The surface covered by this antibody Fv is a short stretch of helix bearing an alanine, a cysteine and a tryptophan, flanked by loops that offer a lysine, a tyrosine and an arginine. It belongs to a bacterial protein, the host cell division inhibitor Icd-like protein.

The target sequence, which may be a single domain, is: MANIFCGKVTRNKTYLVSGYAVTRKGYTRSAQVTVEALSRDDAIIRATAQLCWEGLKYFKALRVLEITTPLISKLH

The starting design is: VH: QVQLVQSGAEVKKPGASVKVSCKAFGYTFTDHGIHWVRQAPGQGLEWVGWIEPEIGVTNYAQKFQGRVTMTRDTSISTAYMELSRLRSDDTAVYYCARNGDPGTHIRSLAYWGQGTMVTVSS VL: DIQMTQSPSSVSASVGDRVTIACRASQSVSNYLNWYQQRPGKAPQLLIYAASNLQSGVPSRFSGSGSGTDFTLTINSLQPEDFATYYCQQMKNPPSTFGGGTKLEIK

Modelled complex:
């Protein structure tokens, strides 16, 4: 039996991925990327791809933090 | 010197799949991203997606998510785009294109293949 | 996704004329904006990258300007080989997106 849940879609969560990458001149530098991802492992993949898009290769993720967005209520 | 050579034209029926190849020459294949861009007859350019060939990470435009798969074979310096569940509005020329050189114009499509015509008709 | 709006969709001009083509992004793309030329039956060719830098081999009559959301391609003193379709493209973040194109036709 396939279970299909049609509630509020659990969309990607926001992750801050931090670590080190290599510049085009071969120097290692710190790098941080905020990505929307389904999991911590997915966040590392997406961060690596985003950094490659920007020209920073060989990213080594050291920290993955889920960022909780504050709920905003309507006020007068 | 940099050259991208694509596979030949394809004629497909609706519901089928097509796999287009893009063989790279004149540079280190894993150093540069490969993008796929399509153009329906008489229409503009539409970005389909991208693959980073060293680690195989991809990003696809939302409208192709679930129907497109981009892969590569680094041993033969070749990128592939497979589009499934074809329909008539997938009829287009499909181009592969490489990023510009890192450090100058990586955020550009500096080199283009010759294009592959894919025709989807009943 | 970032929408790219290109105007005009077509323009008629004569050899020797100056033509300006506009491109607007729905949100800032910084200077990560490229221009391409496509002649009939051919693959696109990169003209300008990072908003204003000419690709190698591109004649100096082509120039690009702008940053953020508003960009312009200018062609000074049109030549017969310049009658083609022109596309802008943002490459700030995936997914990349193109403008709808501007067809430049001989009068």
């Amino acid at each position: 039996m396939a279970n299909i849940f049609c509630g509020k879609v659990t969309r990607n969560k926001t992750y801050l991925v931090s670590g080190y990458a290599v510049t085009r001149k071969g120097y290692t530098r710190s790098a941080q990327v905020t990505v929307e991802a389904l999991s911590r492992d997915d966040a590392i993949i997406r961060a690596t791809a985003q950094l490659c898009w920007e020209g920073l290769k060989y990213f080594k993720a050291l920290r993955v933090l889920e960022i909780t967005t504050p709920l905003i209520s309507k006020l007068h | 010197q940099v050259q991208l050579v694509q596979s030949g034209a394809e004629v497909k029926k609706p519901g089928a799949s097509v796999k287009v190849s893009c063989k790279a020459f004149g540079y280190t294949f894993t150093d540069h991203g490969i993008h796929w861009v399509r153009q329906a007859p008489g229409q503009g350019l539409e970005w389909v997606g991208w693959i980073e060939p060293e680690i195989g990470v991809t990003n696809y435009a939302q409208k192709f998510q679930g129907r497109v798969t981009m892969t590569r074979d680094t041993s033969i310096s070749t990128a592939y785009m497979e589009l499934s569940r074809l329909r008539s509005d997938d009829t287009a020329v499909y181009y592969c294109a490489r990023n510009g050189d890192p450090g100058t114009h990586i955020r550009s499509l500096a080199y283009w293949g010759q294009g592959t015509m894919v025709t989807v008709s009943s | 996704d970032i929408q790219m709006t290109q105007s005009p969709s077509s323009v008629s001009a004569s050899v020797g004329d100056r033509v300006t083509i506009a491109c607007r992004a729905s949100q800032s793309v910084s200077n990560y904006l490229n221009w391409y030329q496509q002649r009939p039956g051919k693959a696109p060719q990169l003209l300008i990258y990072a908003a204003s830098n000419l690709q190698s081999g591109v004649p100096s009559r082509f120039s690009g300007s702008g940053s953020g959301t508003d960009f312009t391609l200018t062609i000074n003193s049109l030549q017969p080989e310049d009658f083609a379709t022109y596309y802008c493209q943002q490459m700030k973040n995936p997914p990349s997106t193109f403008g709808g194109g501007t067809k430049l036709e001989i009068k």

All structures and outcomes here are computed predictions, and none is a laboratory measurement. Binder residues are marked HC (heavy chain) or LC (light chain) and numbered sequentially along each chain. Unmarked residues are the target's.

At the start, HC His35, Trp47 and Trp50 gather around the target's Trp53 together with LC Met91, Pro94 and Ser96. Nearby, the CDR-H2 loop runs past Ala49 and Cys52 to Lys57 and Tyr58.

The first variant changes HC glutamate 54 to methionine and LC lysine 92 to tryptophan, and is predicted to destabilize the complex. HC Glu54 forms a salt bridge with Lys57 and rests on Tyr58, while LC Lys92 makes a backbone hydrogen bond with Trp53. The variant cannot be placed reliably, but methionine has no charge to offer Lys57, which may contribute.

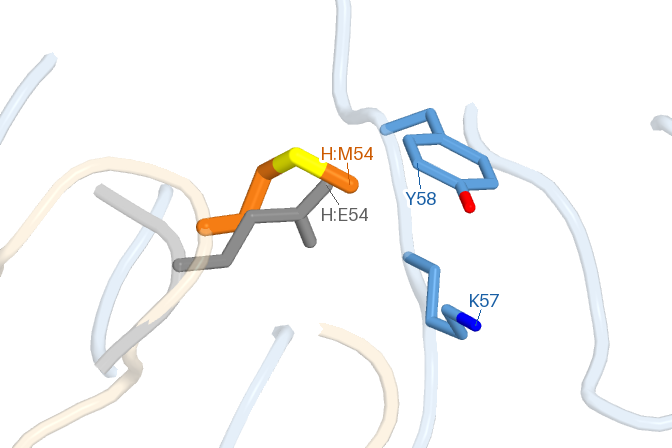
HC glutamate 54 to methionine beside Lys57 and Tyr58, with the old side chain gray, the new one orange and target residues blue. In every panel, a dashed line is a polar contact in that particular model; the text follows the consensus of the predictions, so the two can differ.

Changing LC methionine 91 to glycine and LC proline 94 to glutamine leaves predicted stability about the same. Glycine gives up nearly all contact with Trp53, whereas glutamine stays against that ring and adds a backbone hydrogen bond with Gln50. Other contacts come and go, so gains may offset losses. The starting design stays.

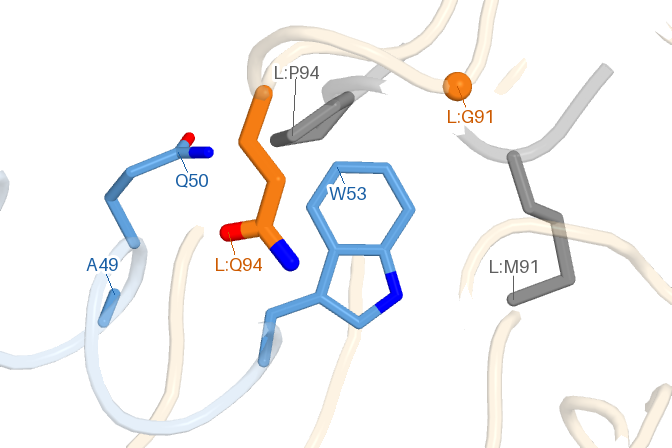
LC methionine 91 to glycine and LC proline 94 to glutamine, with Ala49, Gln50 and Trp53.

For HC asparagine 59 to aspartate with HC glycine 103 to arginine, the predicted effect is positive. HC position 59, previously without a steady partner, now grazes Arg46, so its new negative charge may supply some attraction. HC Gly103 brushes Arg24, but the arginine replacing it finds no lasting contact. These faint contacts explain little. Both substitutions are carried forward.

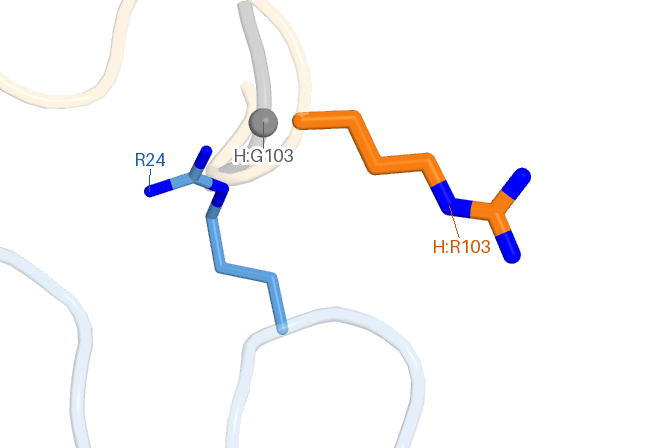
HC glycine 103 to arginine, shown with Arg24.

Replacing HC histidine 35 with leucine and HC isoleucine 106 with phenylalanine is predicted to destabilize the complex severely. In the best design so far, HC His35 lies against Trp53 and HC Ile106 skims the stretch from Cys52 to Gly55. No dependable pose emerges for the variant. Reshaping the pocket around Trp53 may be the problem, and the pair is dropped.

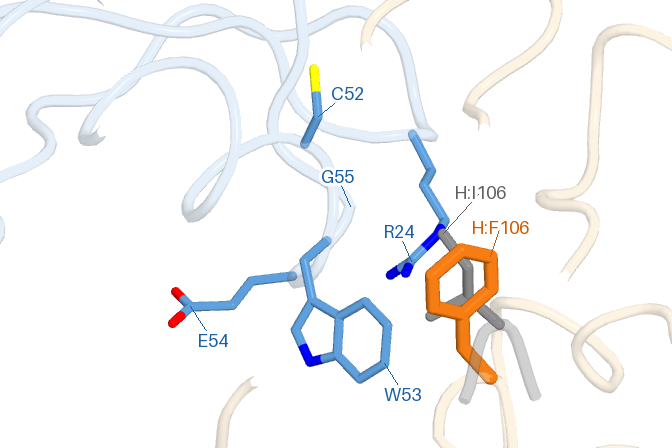
HC isoleucine 106 to phenylalanine, with Arg24 and Cys52 through Gly55.

Next come HC aspartate 31 to tryptophan and LC proline 94 to leucine, with a negative predicted effect. The tryptophan loses the aspartate's light touch on Lys57. The leucine reaches Ala49 as well as Trp53 and makes a backbone hydrogen bond with Gln50. However, the binder shifts: CDR-H2 gains contacts, while HC Trp47 and LC Ser96 leave Trp53 and HC Pro102 leaves Arg24. That appears to be a poor trade, and it is not kept.

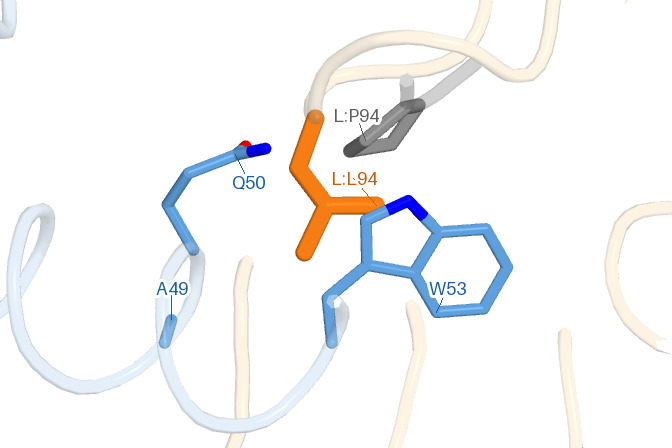
LC proline 94 to leucine, with Ala49, Gln50 and Trp53.

Pairing HC glutamate 52 to aspartate with HC aspartate 59 to asparagine is predicted to destabilize the complex. Either acid at HC position 52 sits against Cys52 and forms a salt bridge with Lys57. HC position 59 loses its charge and brushes Ala49 instead of Arg46, making that reversal the likelier cause. The best design so far stands.

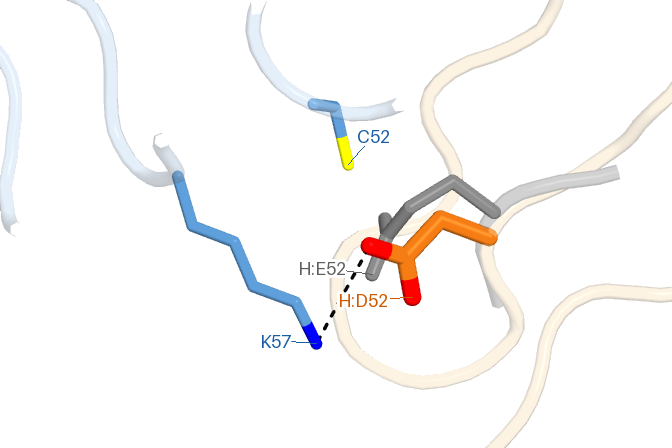
HC glutamate 52 to aspartate, with Cys52 and Lys57.

When HC glutamate 52 to aspartate comes with HC isoleucine 55 to valine, the variant is predicted to stabilize the complex. The aspartate keeps the Cys52 contact and the salt bridge, and now also nestles against Lys57. Where isoleucine only grazes Thr48, valine lies against Lys57 and Tyr58, and HC Val57 gains contact with Cys52. The shorter side chains plausibly let the loop sit closer. Both are kept.

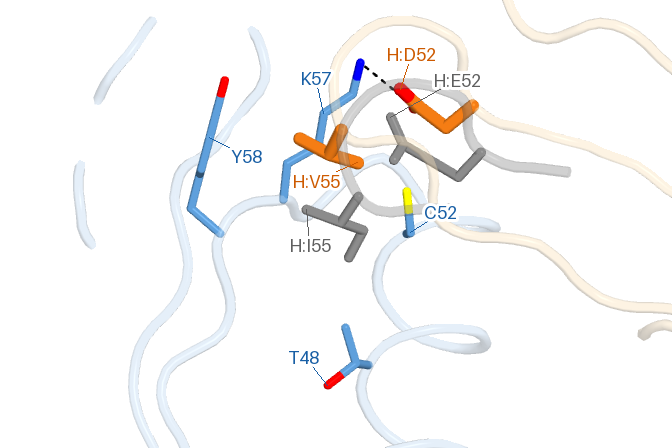
HC glutamate 52 to aspartate and HC isoleucine 55 to valine, with Thr48, Cys52, Lys57 and Tyr58.

The predicted effect of HC glutamate 54 to phenylalanine plus HC valine 55 to leucine is strongly negative. The glutamate pairs with Lys57 and hydrogen bonds to Tyr58, and the valine fits against both. The variant has no trustworthy pose and is discarded. As with methionine earlier, losing the acid is a reasonable suspect, though leucine may also crowd the loop.

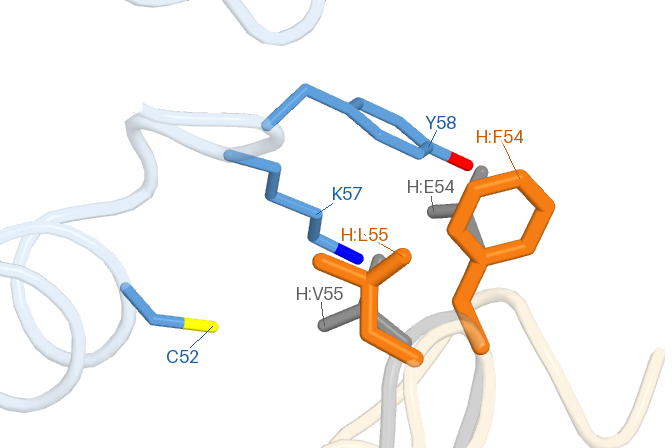
HC glutamate 54 to phenylalanine and HC valine 55 to leucine, laid onto the earlier pose with Cys52, Lys57 and Tyr58.

A variant with HC tryptophan 50 to asparagine and LC asparagine 93 to isoleucine is predicted to destabilize the complex greatly. HC Trp50 spreads its ring over Cys52 and Trp53, whereas LC Asn93 hardly reaches Gln50 and Trp53. The new contacts are uncertain, but a small polar amide probably cannot replace that broad aromatic face. Neither substitution is retained.

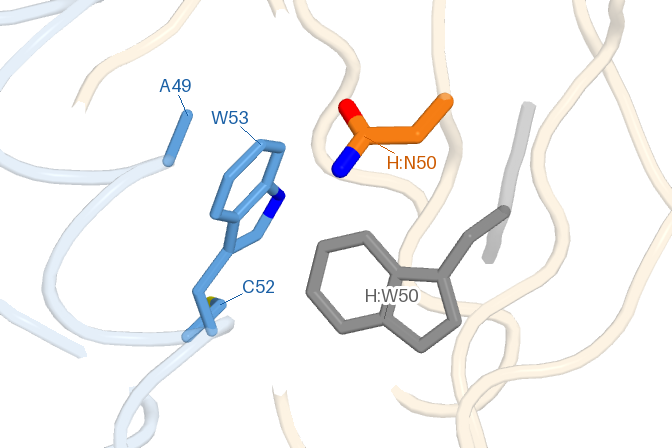
HC tryptophan 50 to asparagine, with Ala49, Cys52 and Trp53.

HC valine 57 to isoleucine and LC asparagine 93 to serine together have a large negative predicted effect. The valine fits against Ala49 and Cys52, where an extra carbon may be too much. Yet this variant, like the previous one, also removes LC Asn93, which could matter more than its faint contacts suggest. With no reliable pose, the cause stays open, and the pair is set aside.

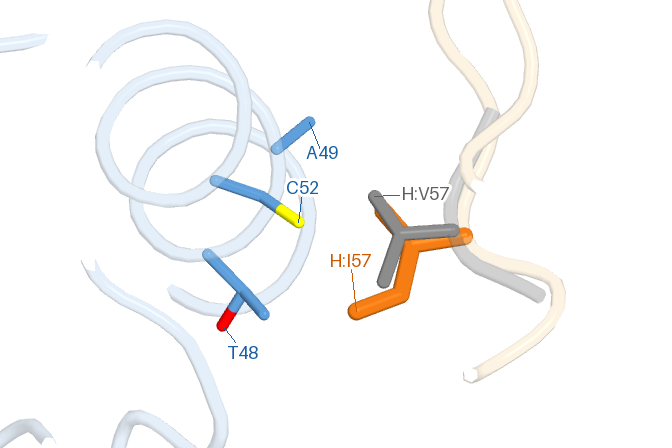
HC valine 57 to isoleucine, with Thr48, Ala49 and Cys52.

With HC arginine 107 to asparagine and LC lysine 92 to arginine, the predicted effect is neutral. HC position 107 loses only glancing contacts with Trp53 and Glu54. LC position 92 keeps its backbone hydrogen bond with Trp53, as might be expected from a swap between similar side chains. The best design so far is unchanged.

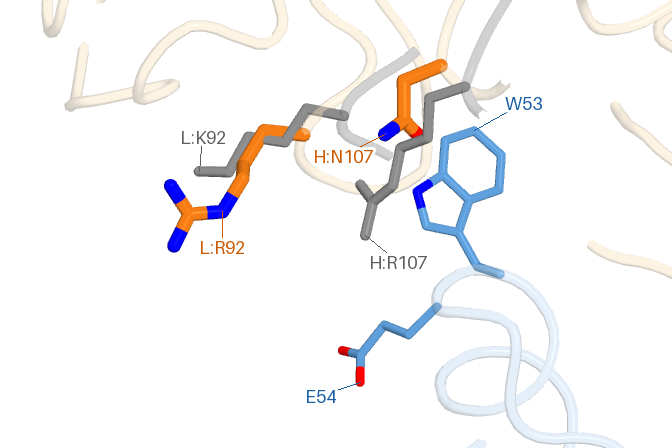
HC arginine 107 to asparagine and LC lysine 92 to arginine, with Trp53 and Glu54.

Changing HC threonine 30 to serine and LC serine 96 to threonine is predicted to destabilize the complex sharply. In the best design so far, these residues only brush Lys57 and Trp53, respectively, and the variant cannot be positioned with confidence. The contacts do not explain so large a loss. Both substitutions are left behind.

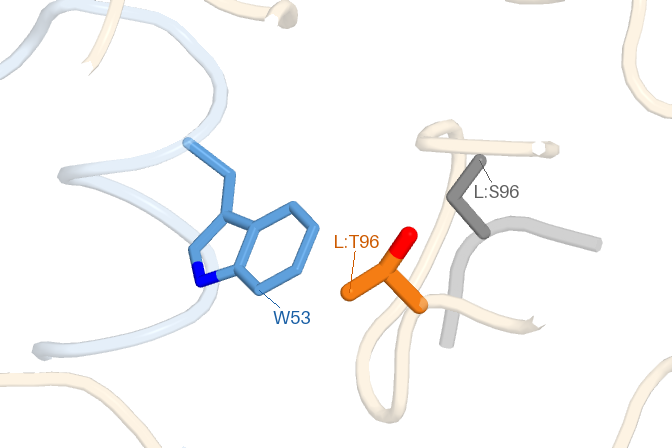
LC serine 96 to threonine, with Trp53.

HC isoleucine 106 to valine, combined with HC serine 108 to alanine, is predicted to stabilize the complex. Neither original residue holds a steady target contact at this stage, and afterward the valine merely grazes Arg24. The benefit may lie in the shape of CDR-H3, since direct contacts hardly account for it. Both are carried forward.

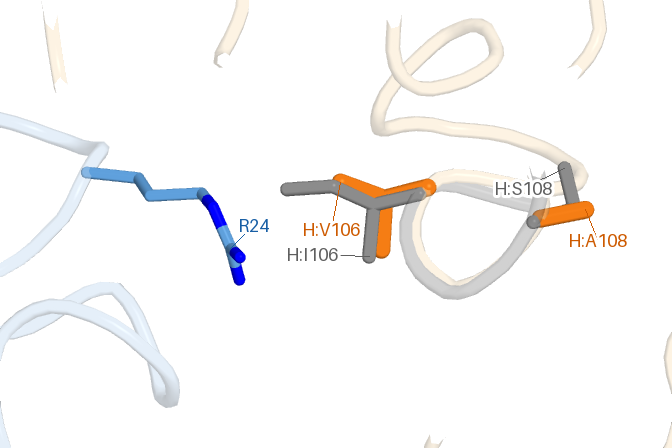
HC isoleucine 106 to valine and HC serine 108 to alanine, with Arg24 and the old binder laid onto the new pose.

For HC aspartate 52 to asparagine with HC arginine 107 to glycine, the predicted effect is strongly negative. Asparagine resembles aspartate in shape but cannot form its salt bridge with Lys57. Glycine removes a side chain that only skims Trp53 and Glu54, though it may also loosen CDR-H3. Charge loss is a plausible cause, but no credible pose confirms it, and the variant is dropped.

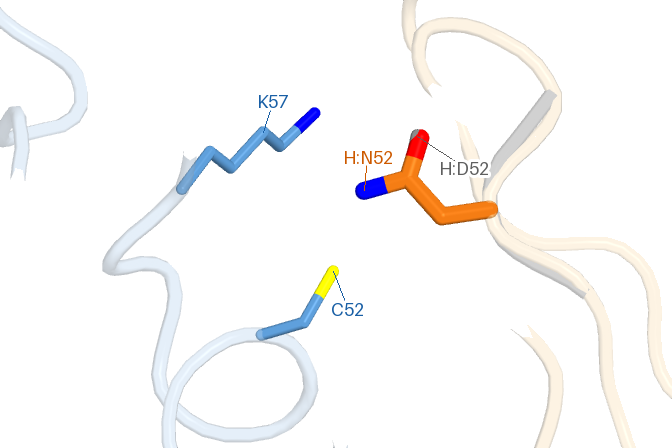
HC aspartate 52 to asparagine, laid onto the earlier pose with Cys52 and Lys57.

Taking HC aspartate 52 to glycine and HC valine 57 to tryptophan is predicted to destabilize the complex heavily. One removes the side chain that meets Cys52 and Lys57, and the other puts a bulky ring where valine fits against Ala49 and Cys52. Either could explain why no convincing pose appears. Neither is kept.

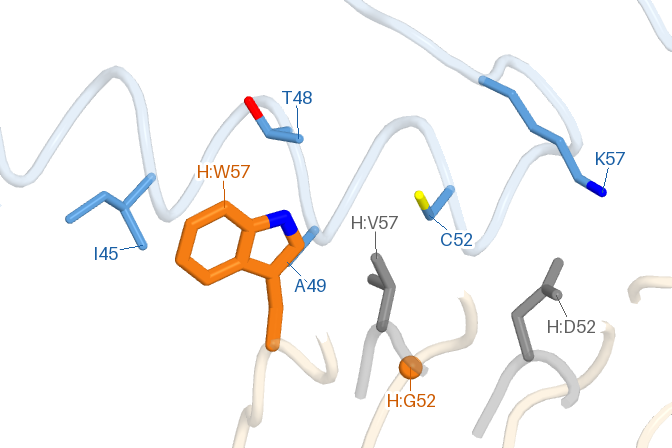
HC aspartate 52 to glycine and HC valine 57 to tryptophan, with Ala49, Cys52 and Lys57.

HC aspartate 52 to glutamate with LC proline 94 to tyrosine has a large negative predicted effect. The variant's pose is uncertain, and it is not adopted. Glutamate reaches Cys52 and Lys57 in earlier designs, so suspicion falls on the large tyrosine replacing proline against Trp53, although the longer acid may also suit the revised loop poorly.

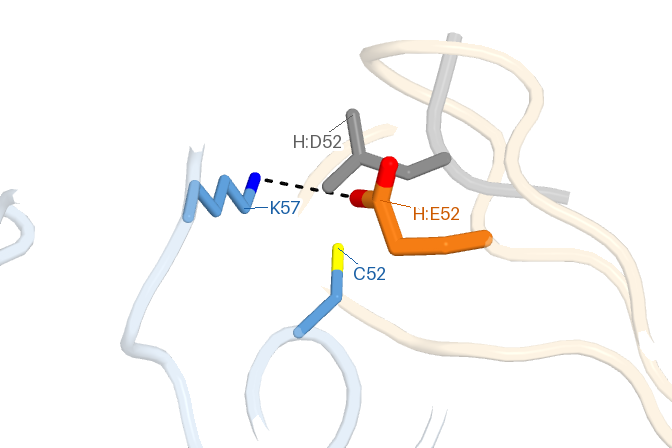
HC aspartate 52 to glutamate, with Cys52 and Lys57.

The best design overall carries HC Asp52, Val55, Asp59, Arg103, Val106 and Ala108, with the LC unchanged. Its predicted improvement over the start is large, and its interface is modelled with moderate confidence.

Its sequence is: VH: QVQLVQSGAEVKKPGASVKVSCKAFGYTFTDHGIHWVRQAPGQGLEWVGWIDPEVGVTDYAQKFQGRVTMTRDTSISTAYMELSRLRSDDTAVYYCARNGDPRTHVRALAYWGQGTMVTVSS VL: DIQMTQSPSSVSASVGDRVTIACRASQSVSNYLNWYQQRPGKAPQLLIYAASNLQSGVPSRFSGSGSGTDFTLTINSLQPEDFATYYCQQMKNPPSTFGGGTKLEIK

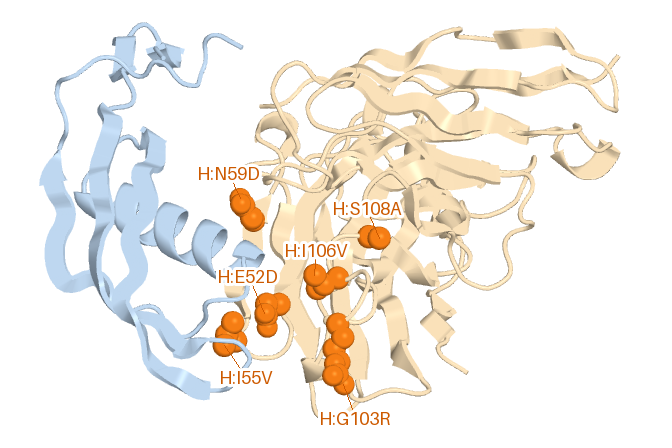
The whole final complex, with the target pale blue, the binder pale orange and side chains that differ from the start as orange spheres.

The predictions favor a binder that encloses Trp53 with aromatic rings at HC positions 35, 47 and 50, nonpolar packing from LC Met91 and Pro94, and backbone hydrogen bonds at LC positions 91 and 92. For Lys57 and Tyr58, they favor HC Asp52 and Glu54 beside a compact HC Val55. Along the helix, they favor a small hydrophobic HC Val57 and probably an acid at HC position 59.

Because the substitutions come in pairs, these individual preferences remain inferences. Taken together, the predictions argue against neutralizing the acids around Lys57, stripping rings from the Trp53 pocket, or adding bulk where CDR-H2 meets the target.